Student: The target is the extracellular membrane CFEM domain-containing protein of Zymoseptoria tritici.

Target sequence: MHLKNYLLVAAATVLGAVDARARVRCESALTPDATMRTVCWPNGGYTDLNDGKNCCIGDGHVGDFFKKCAAQKHGKIVGIQPNTCP

Starting binder: SKEELEKYMKLIEEAIKEIEELLKYVKVPPSRLAFFNSIVNNYREEKAKGDLSENLAQGALLGLFAFMQLVEEIEKAQ

Structure prediction before any mutation:
């Protein structure tokens, strides 16, 4: 394997290992802050700096977010943007 | 309700099938396939356990529609 080809493969592998992030939003009977602490952060998400009610979460964790949201009293997914978090 | 849940489930299964057909010819980056796989895996796991709620199904369907729109945008860019 040529060094150039190895470096290209290694770089592509590293970039491919990092999930893209989605902007998702759960509403529930809890306050927005409590909803974020319960639904977003435990699943590895972080608060969207532009709108604190949105969770920025890795694409691979969106299902976990949905499950946790649906488990909350009156929990409902109200926003999904698959391309929008850094 | 049971009737609404079954309606969501049928729409979800149809959406999954449509997306899988699109993925045969649209090159979607692996990092974005994780979005689709995460939703589908969770849906199937909760369905198999008998734990699928109407709210979870509604969320899954919204996510699948959002992903379908993403795939169509990627297709147009190709």
């Amino acid at each position: 394997m040529h060094l150039k080809n190895y470096l290209l493969v290694a770089a592509a592998t590293v970039l491919g290992a990092v999930d893209a992030r989605a902007r998702v939003r759960c509403e529930s009977a809890l306050t927005p802050d409590a909803t974020m602490r319960t639904v977003c952060w435990p699943n590895g998400g972080y608060t969207d700096l532009n709108d604190g009610k949105n969770c920025c979460i890795g694409d691979g964790h969106v299902g976990d977010f949905f499950k946790k949201c649906a488990a909350q009293k009156h929990g409902k997914i109200v926003g999904i943007q698959p391309n929008t978090c850094p | 309700s049971k009737e609404e849940l079954e309606k969501y489930m049928k729409l979800i299964e149809e959406a999954i099938k449509e997306i899988e057909e699109l993925l045969k010819y649209v090159k979607v980056p692996p990092s974005r396939l994780a979005f689709f796989n995460s939703i589908v895996n969770n849906y199937r796991e909760e369905k198999a356990k008998g734990d699928l709620s109407e709210n979870l199904a509604q969320g899954a369907l919204l996510g699948l529609f959002a992903f379908m729109q993403l795939v169509e945008e990627i297709e147009k860019a190709q």

Tutor: Every structure and outcome here is a model's prediction, plausible but unverified by experiment.

Student: Is the binder mutant Q58V+G63E predicted to bind worse than its parent, the starting design?

Tutor: Yes, far worse, with no reliable bound arrangement. Both positions lie on the binder's third helix, where Q58 grazes target K76 and I77, and G63 sits just off target I80. Glutamate may force bulk and charge against that hydrophobic side chain, though the paired change prevents assigning blame.

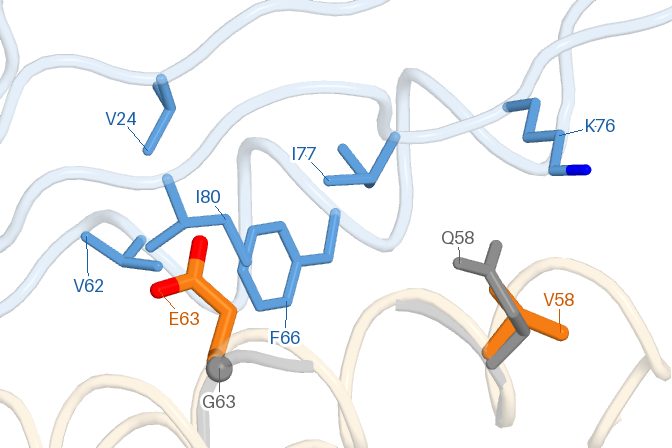
G63E and Q58V overlaid on the parent's pose near target K76, I77 and I80, with old side chains gray, new ones orange and target residues blue. Throughout, dashed lines are the polar contacts of just the one model drawn; the text counts only contacts that most of the models share.

Student: Is R32D+A34R+S38L expected to bind the target worse?

Tutor: Yes, much worse, and the model cannot place it with confidence. On the binder's second helix, R32 hydrogen-bonds to target N83, A34 rests on target D59, and S38 hydrogen-bonds to the target backbone at G60, V62 and G63. Leucine's side chain cannot make those bonds, which makes it one suspect.

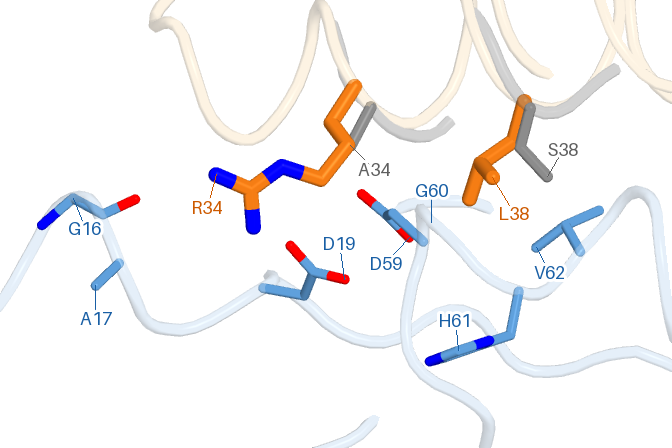
S38L and A34R overlaid on the parent's pose near target D19, D59, G60 and V62.

Student: What verdict would you give L56F?

Tutor: Favourable; predicted binding goes up, and this becomes the parent. On the third helix, leucine lies against target F66 and A70, while phenylalanine meets F66 and K67. The ring probably suits an aromatic neighbour and lysine's hydrocarbon stem. Binder N42 also gains hydrogen bonds to target D64 and K67, while binder E46 loses its salt bridge to K67 and binder K49 no longer sits near that like charge.

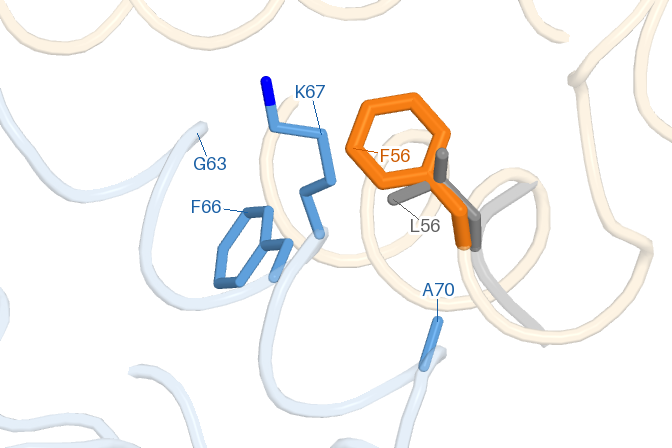
L56F beside target F66, K67 and A70.

Student: Is F35D worse at binding than this parent in the model?

Tutor: Yes, far worse, with no dependable complex. Binder F35, on the second helix, nestles among target A22, D59, V62, I80 and P82. Aspartate would leave that mostly hydrophobic patch poorly covered and put a negative charge beside D59.

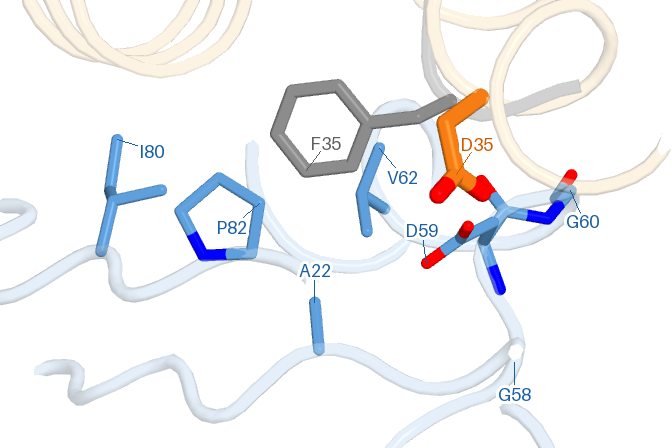
F35D overlaid on the parent's pose among target A22, D59, V62, I80 and P82.

Student: Should we expect N42D to bind worse?

Tutor: Yes, the predicted drop is large. Binder N42 lies over target G63 and hydrogen-bonds to D64 and K67. Aspartate keeps the G63 contact and bonds to the backbone of D64, but loses the K67 bond and brings like charges together. That repulsion probably outweighs a restored E46 salt bridge and a new bond from binder R32 to target T84.

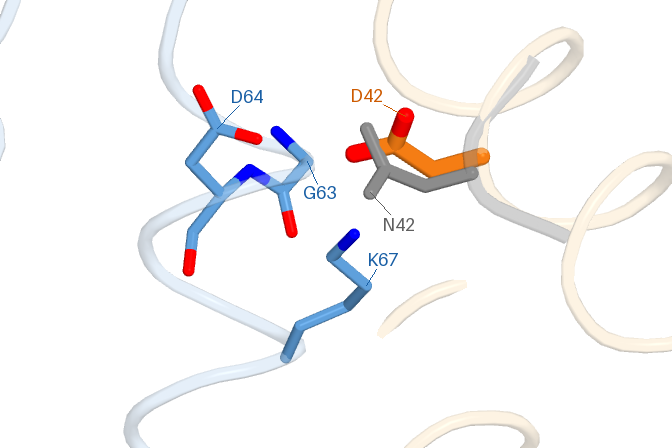
N42D beside target G63, D64 and K67.

Student: What is the verdict on F65K+L70I?

Tutor: Favourable; computed binding improves, and both mutations carry forward. On the third helix, position 65 makes no lasting target contact with either side chain. L70 only brushes target P82 and N83, whereas isoleucine settles against P82, a plausible hydrophobic gain. Binder Q58 also picks up a hydrogen bond to the backbone of target I77, while binder R32 loses a salt bridge to target D59. Neither mutation can take the credit alone.

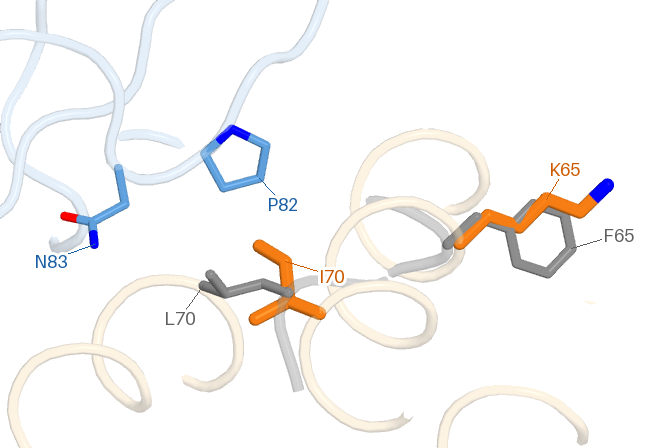
L70I and F65K, with target P82 and N83.

Student: Is Y25R+A48S+A60T predicted to be a worse binder than the parent?

Tutor: No, it's better, and it becomes the parent. Binder positions 25 and 48, on the first and second helices, have no persistent target contact before or after. Position 60, on the third, skims target F66 as either alanine or threonine. The contacts do not explain this gain.

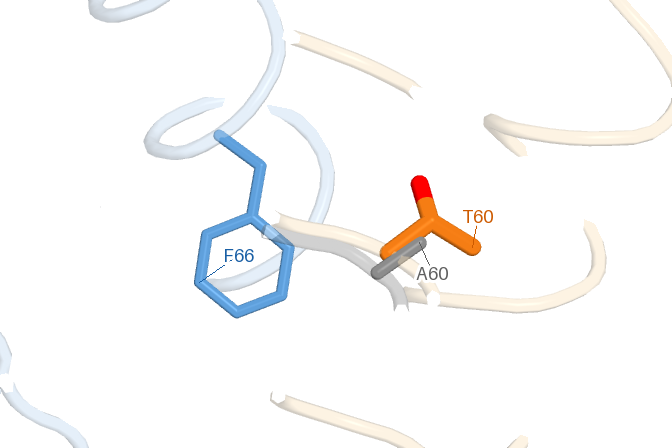
A60T beside target F66.

Student: Is A34R+F35I going to bind worse, according to the model?

Tutor: Yes, worse. Arginine trades alanine's contact with target D59 for a salt bridge to target D19. Isoleucine retains D59, V62 and P82 but misses A22 and I80. It seems that being hydrophobic is not enough at binder position 35, which may need the ring's reach.

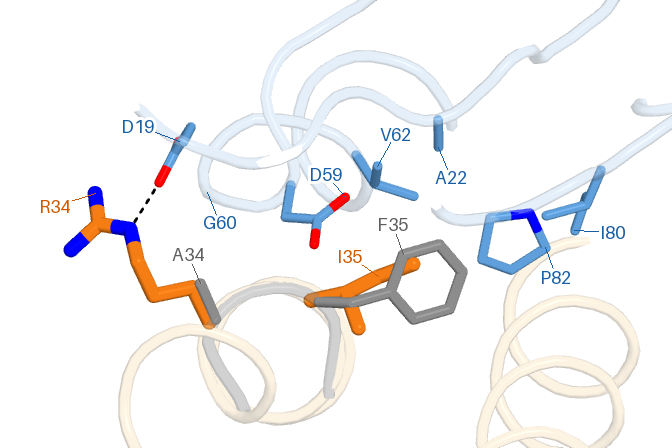
F35I and A34R near target D19, A22, D59, V62, I80 and P82.

Student: How would you judge F35Y+N42Q?

Tutor: Unfavourable; predicted binding goes down. Tyrosine keeps most of phenylalanine's neighbours but loses target I80, perhaps shifting to accommodate its hydroxyl. The longer glutamine touches target G63 and K67 without asparagine's hydrogen bonds to D64 and K67. Binder K49 also ends up near the positive K67. Either mutation could be responsible.

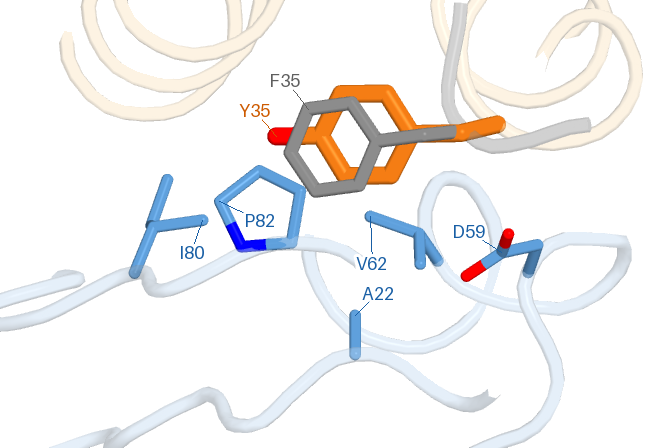
F35Y among target A22, D59, V62, I80 and P82.

Student: Does F35M+E46Q+T60K come out worse at binding than the parent?

Tutor: Yes, far worse in the prediction, with no trustworthy placement. Flexible methionine replaces the ring on the hydrophobic patch. Glutamine removes the charge with which binder E46, in this parent, pairs with target K67, and lysine puts a long, charged chain near target F66. All are plausible costs, and this mutant cannot separate them.

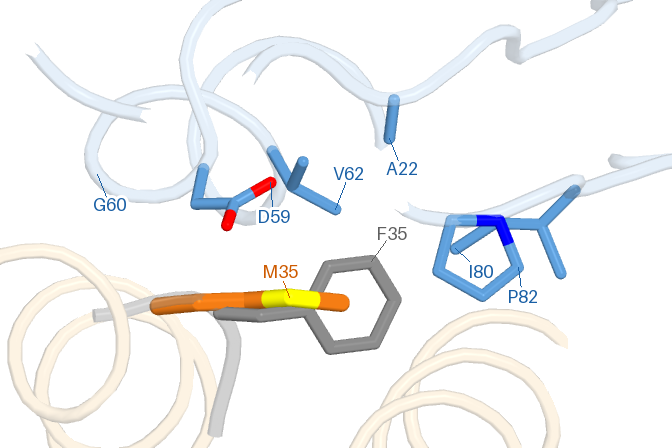
F35M near target A22, D59, V62, I80 and P82.

Student: Is S38T+N55Q expected to bind worse?

Tutor: Yes, by a wide margin. Threonine still touches target G60 but loses serine's backbone hydrogen bonds, perhaps because its methyl group obstructs the hydroxyl's approach. On the third helix, glutamine keeps N55's contact with target A70 but not its bond to the backbone of G75. Binder A34 and I39 also slip off target D59 and V62, and binder N42 loses its bond to target D64, so the loosening is widespread.

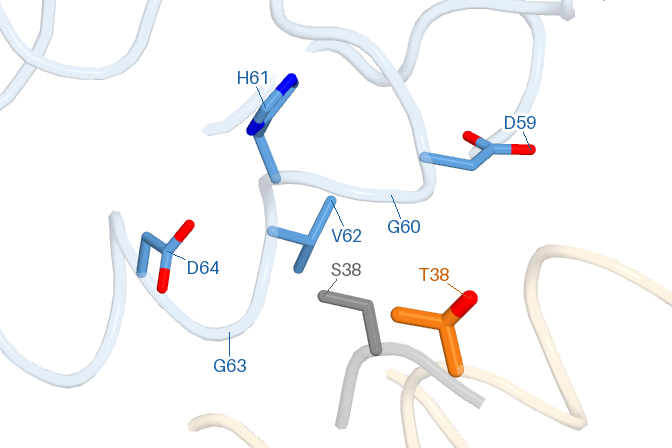
S38T beside target G60, V62 and G63.

Student: What verdict does R32T+S38L get?

Tutor: Strongly unfavourable; the model finds no convincing way for it to bind. Threonine may be too short to keep binder R32's contact with target N83, and leucine cannot hydrogen-bond where S38 does. Both S38L mutants fare this way, which points toward leucine, though both also change R32.

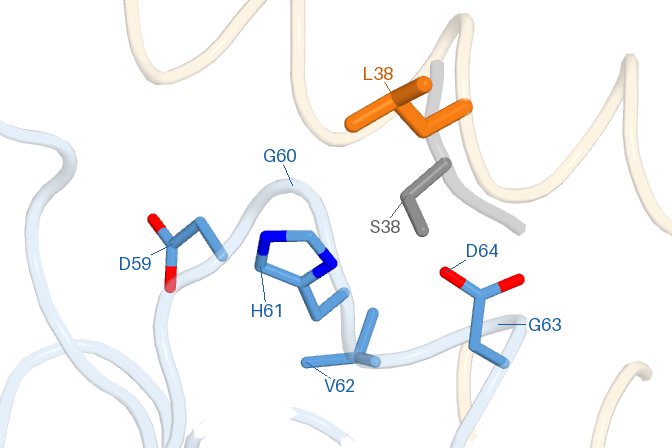
S38L overlaid on the parent's pose beside target G60, V62 and G63.

Student: Is N42L+N55S computed to bind worse than the parent?

Tutor: Yes, far worse. Serine preserves both the contact with target A70 and the bond to the G75 backbone. Leucine lies against target G63 and K67 but cannot hydrogen-bond to D64 or K67, and binder K49 again approaches that lysine. The lost polar bonds at position 42 are the likelier cause.

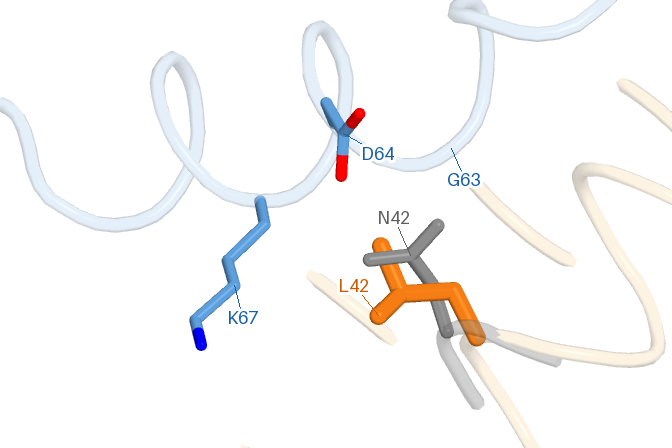
N42L beside target G63, D64 and K67.

Student: Will N55D+Q58V bind worse in the model?

Tutor: Yes, worse. Aspartate stays on target A70 and gains a salt bridge to K76, but gives up the G75 bond, since it has no donor for a backbone carbonyl. Valine loses binder Q58's contact with target K76 and its bond to the I77 backbone. The new charge pair apparently cannot cover these losses.

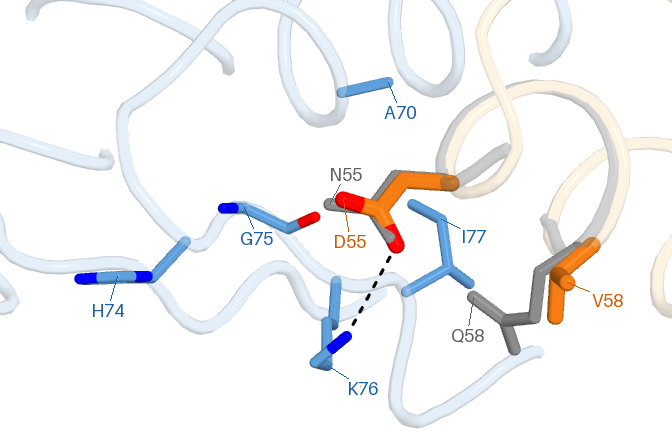
N55D and Q58V near target A70, G75, K76 and I77.

Student: What would you say of E45Q+E46W?

Tutor: Unfavourable; predicted binding falls sharply. On the second helix, E45 only grazes target K67, and glutamine loses that touch. Tryptophan still lies against K67 but cannot form E46's salt bridge. Stripping negative charge from beside this lysine probably hurts, although tryptophan's bulk may contribute.

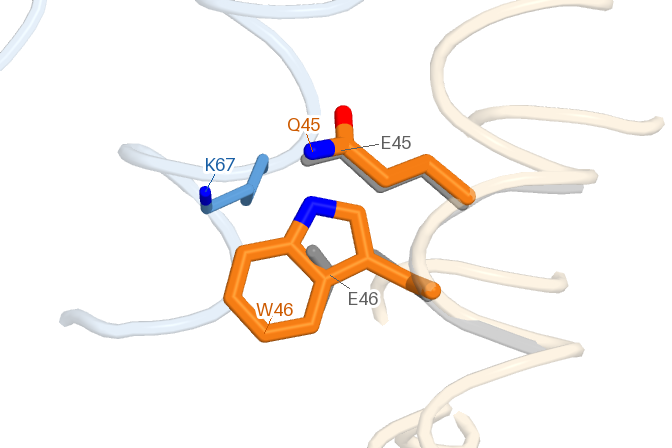
E46W and E45Q beside target K67.

Student: Is A34T+S38N predicted to be worse at binding than the parent?

Tutor: No, they're comparable, and the parent stays. Threonine rests on target D59 as alanine does. Asparagine reproduces serine's hydrogen bonds to the backbone of target G60, V62 and G63 and also touches D59, while binder N42 loses its bond to target D64. Position 38 thus seems to accept a larger side chain that preserves those backbone bonds.

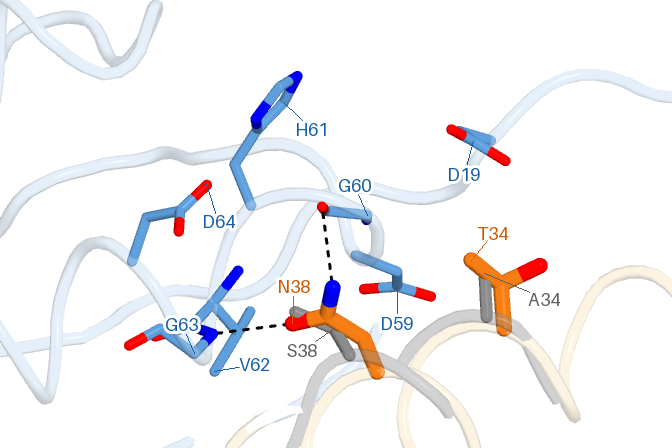
S38N and A34T near target D59, G60, V62 and G63.

Student: Do you expect N55D+L62I to bind worse?

Tutor: Yes, far worse by prediction. Aspartate again swaps the bond to target G75 for a salt bridge to K76, and binder Q58 loses its contact with that lysine. Binder position 62, on the third helix, touches target I80 as either leucine or isoleucine. Isoleucine's branching may suit the helix less well, but the contacts do not fully explain so large a drop.

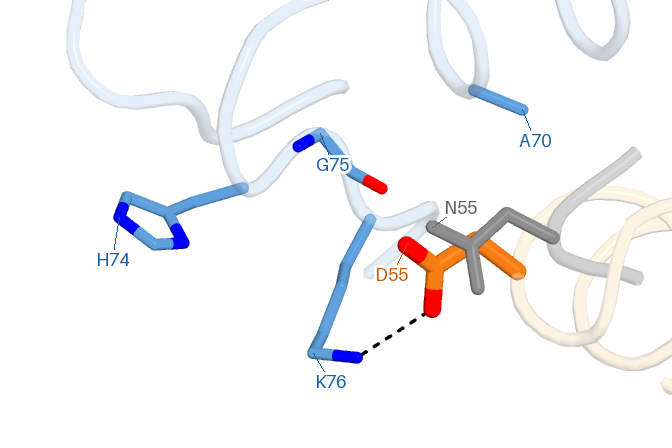
N55D near target A70, G75 and K76.

Student: What verdict would you give Q58E?

Tutor: Neutral; predicted binding is flat, so the parent is kept. Glutamine lies along target K76 and hydrogen-bonds to the backbone of I77. Glutamate forms a salt bridge with K76 instead, apparently an even trade.

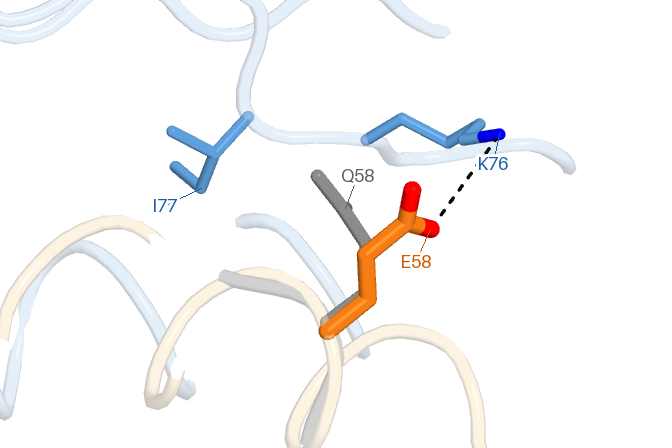
Q58E beside target K76 and I77.

Student: Which design comes out best overall?

Tutor: The one carrying Y25R+A48S+L56F+A60T+F65K+L70I. It is predicted to bind far better than the starting design, with a confidently modelled interface.

Final binder: SKEELEKYMKLIEEAIKEIEELLKRVKVPPSRLAFFNSIVNNYREEKSKGDLSENFAQGTLLGLKAFMQIVEEIEKAQ

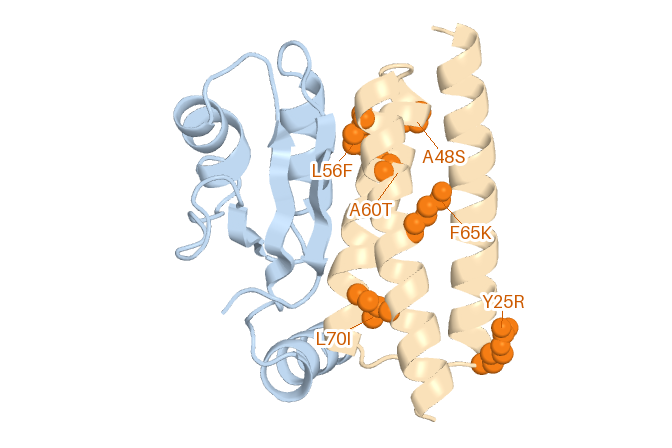
The whole final complex, with the target pale blue, the binder pale orange and side chains that differ from the start as orange spheres.

Student: So what does this target want from a binder?

Tutor: The predictions favour hydrophobic packing supported by well-placed polar groups, presented by the binder's second and third helices. Phenylalanine at binder position 35 covers target A22, V62, I80 and P82, and every mutant replacing it fares worse. Phenylalanine is also preferred over leucine at 56, against target F66 and K67. Around these, binder I39 meets target V62 and F66, binder L62 meets target I80, and binder A66 and I70 meet target P82.

Among the binder's polar positions, the predictions favour serine or asparagine at 38 for the target backbone at G60, V62 and G63, asparagine at 42 for target D64 and K67, and glutamate at 46 for K67. Position 55 appears to want a hydrogen-bond donor that fits the backbone of target G75, as asparagine does, and 58 takes glutamine or glutamate beside target K76.

The clearest thing to avoid is aspartate at binder 35 or 42, near the target's own aspartates. With less certainty, since these changes come in combination, the predictions also disfavour leucine or threonine at 38, glutamate in place of binder G63, removing the negative charge facing target K67, and trading the backbone bond at 55 for a salt bridge.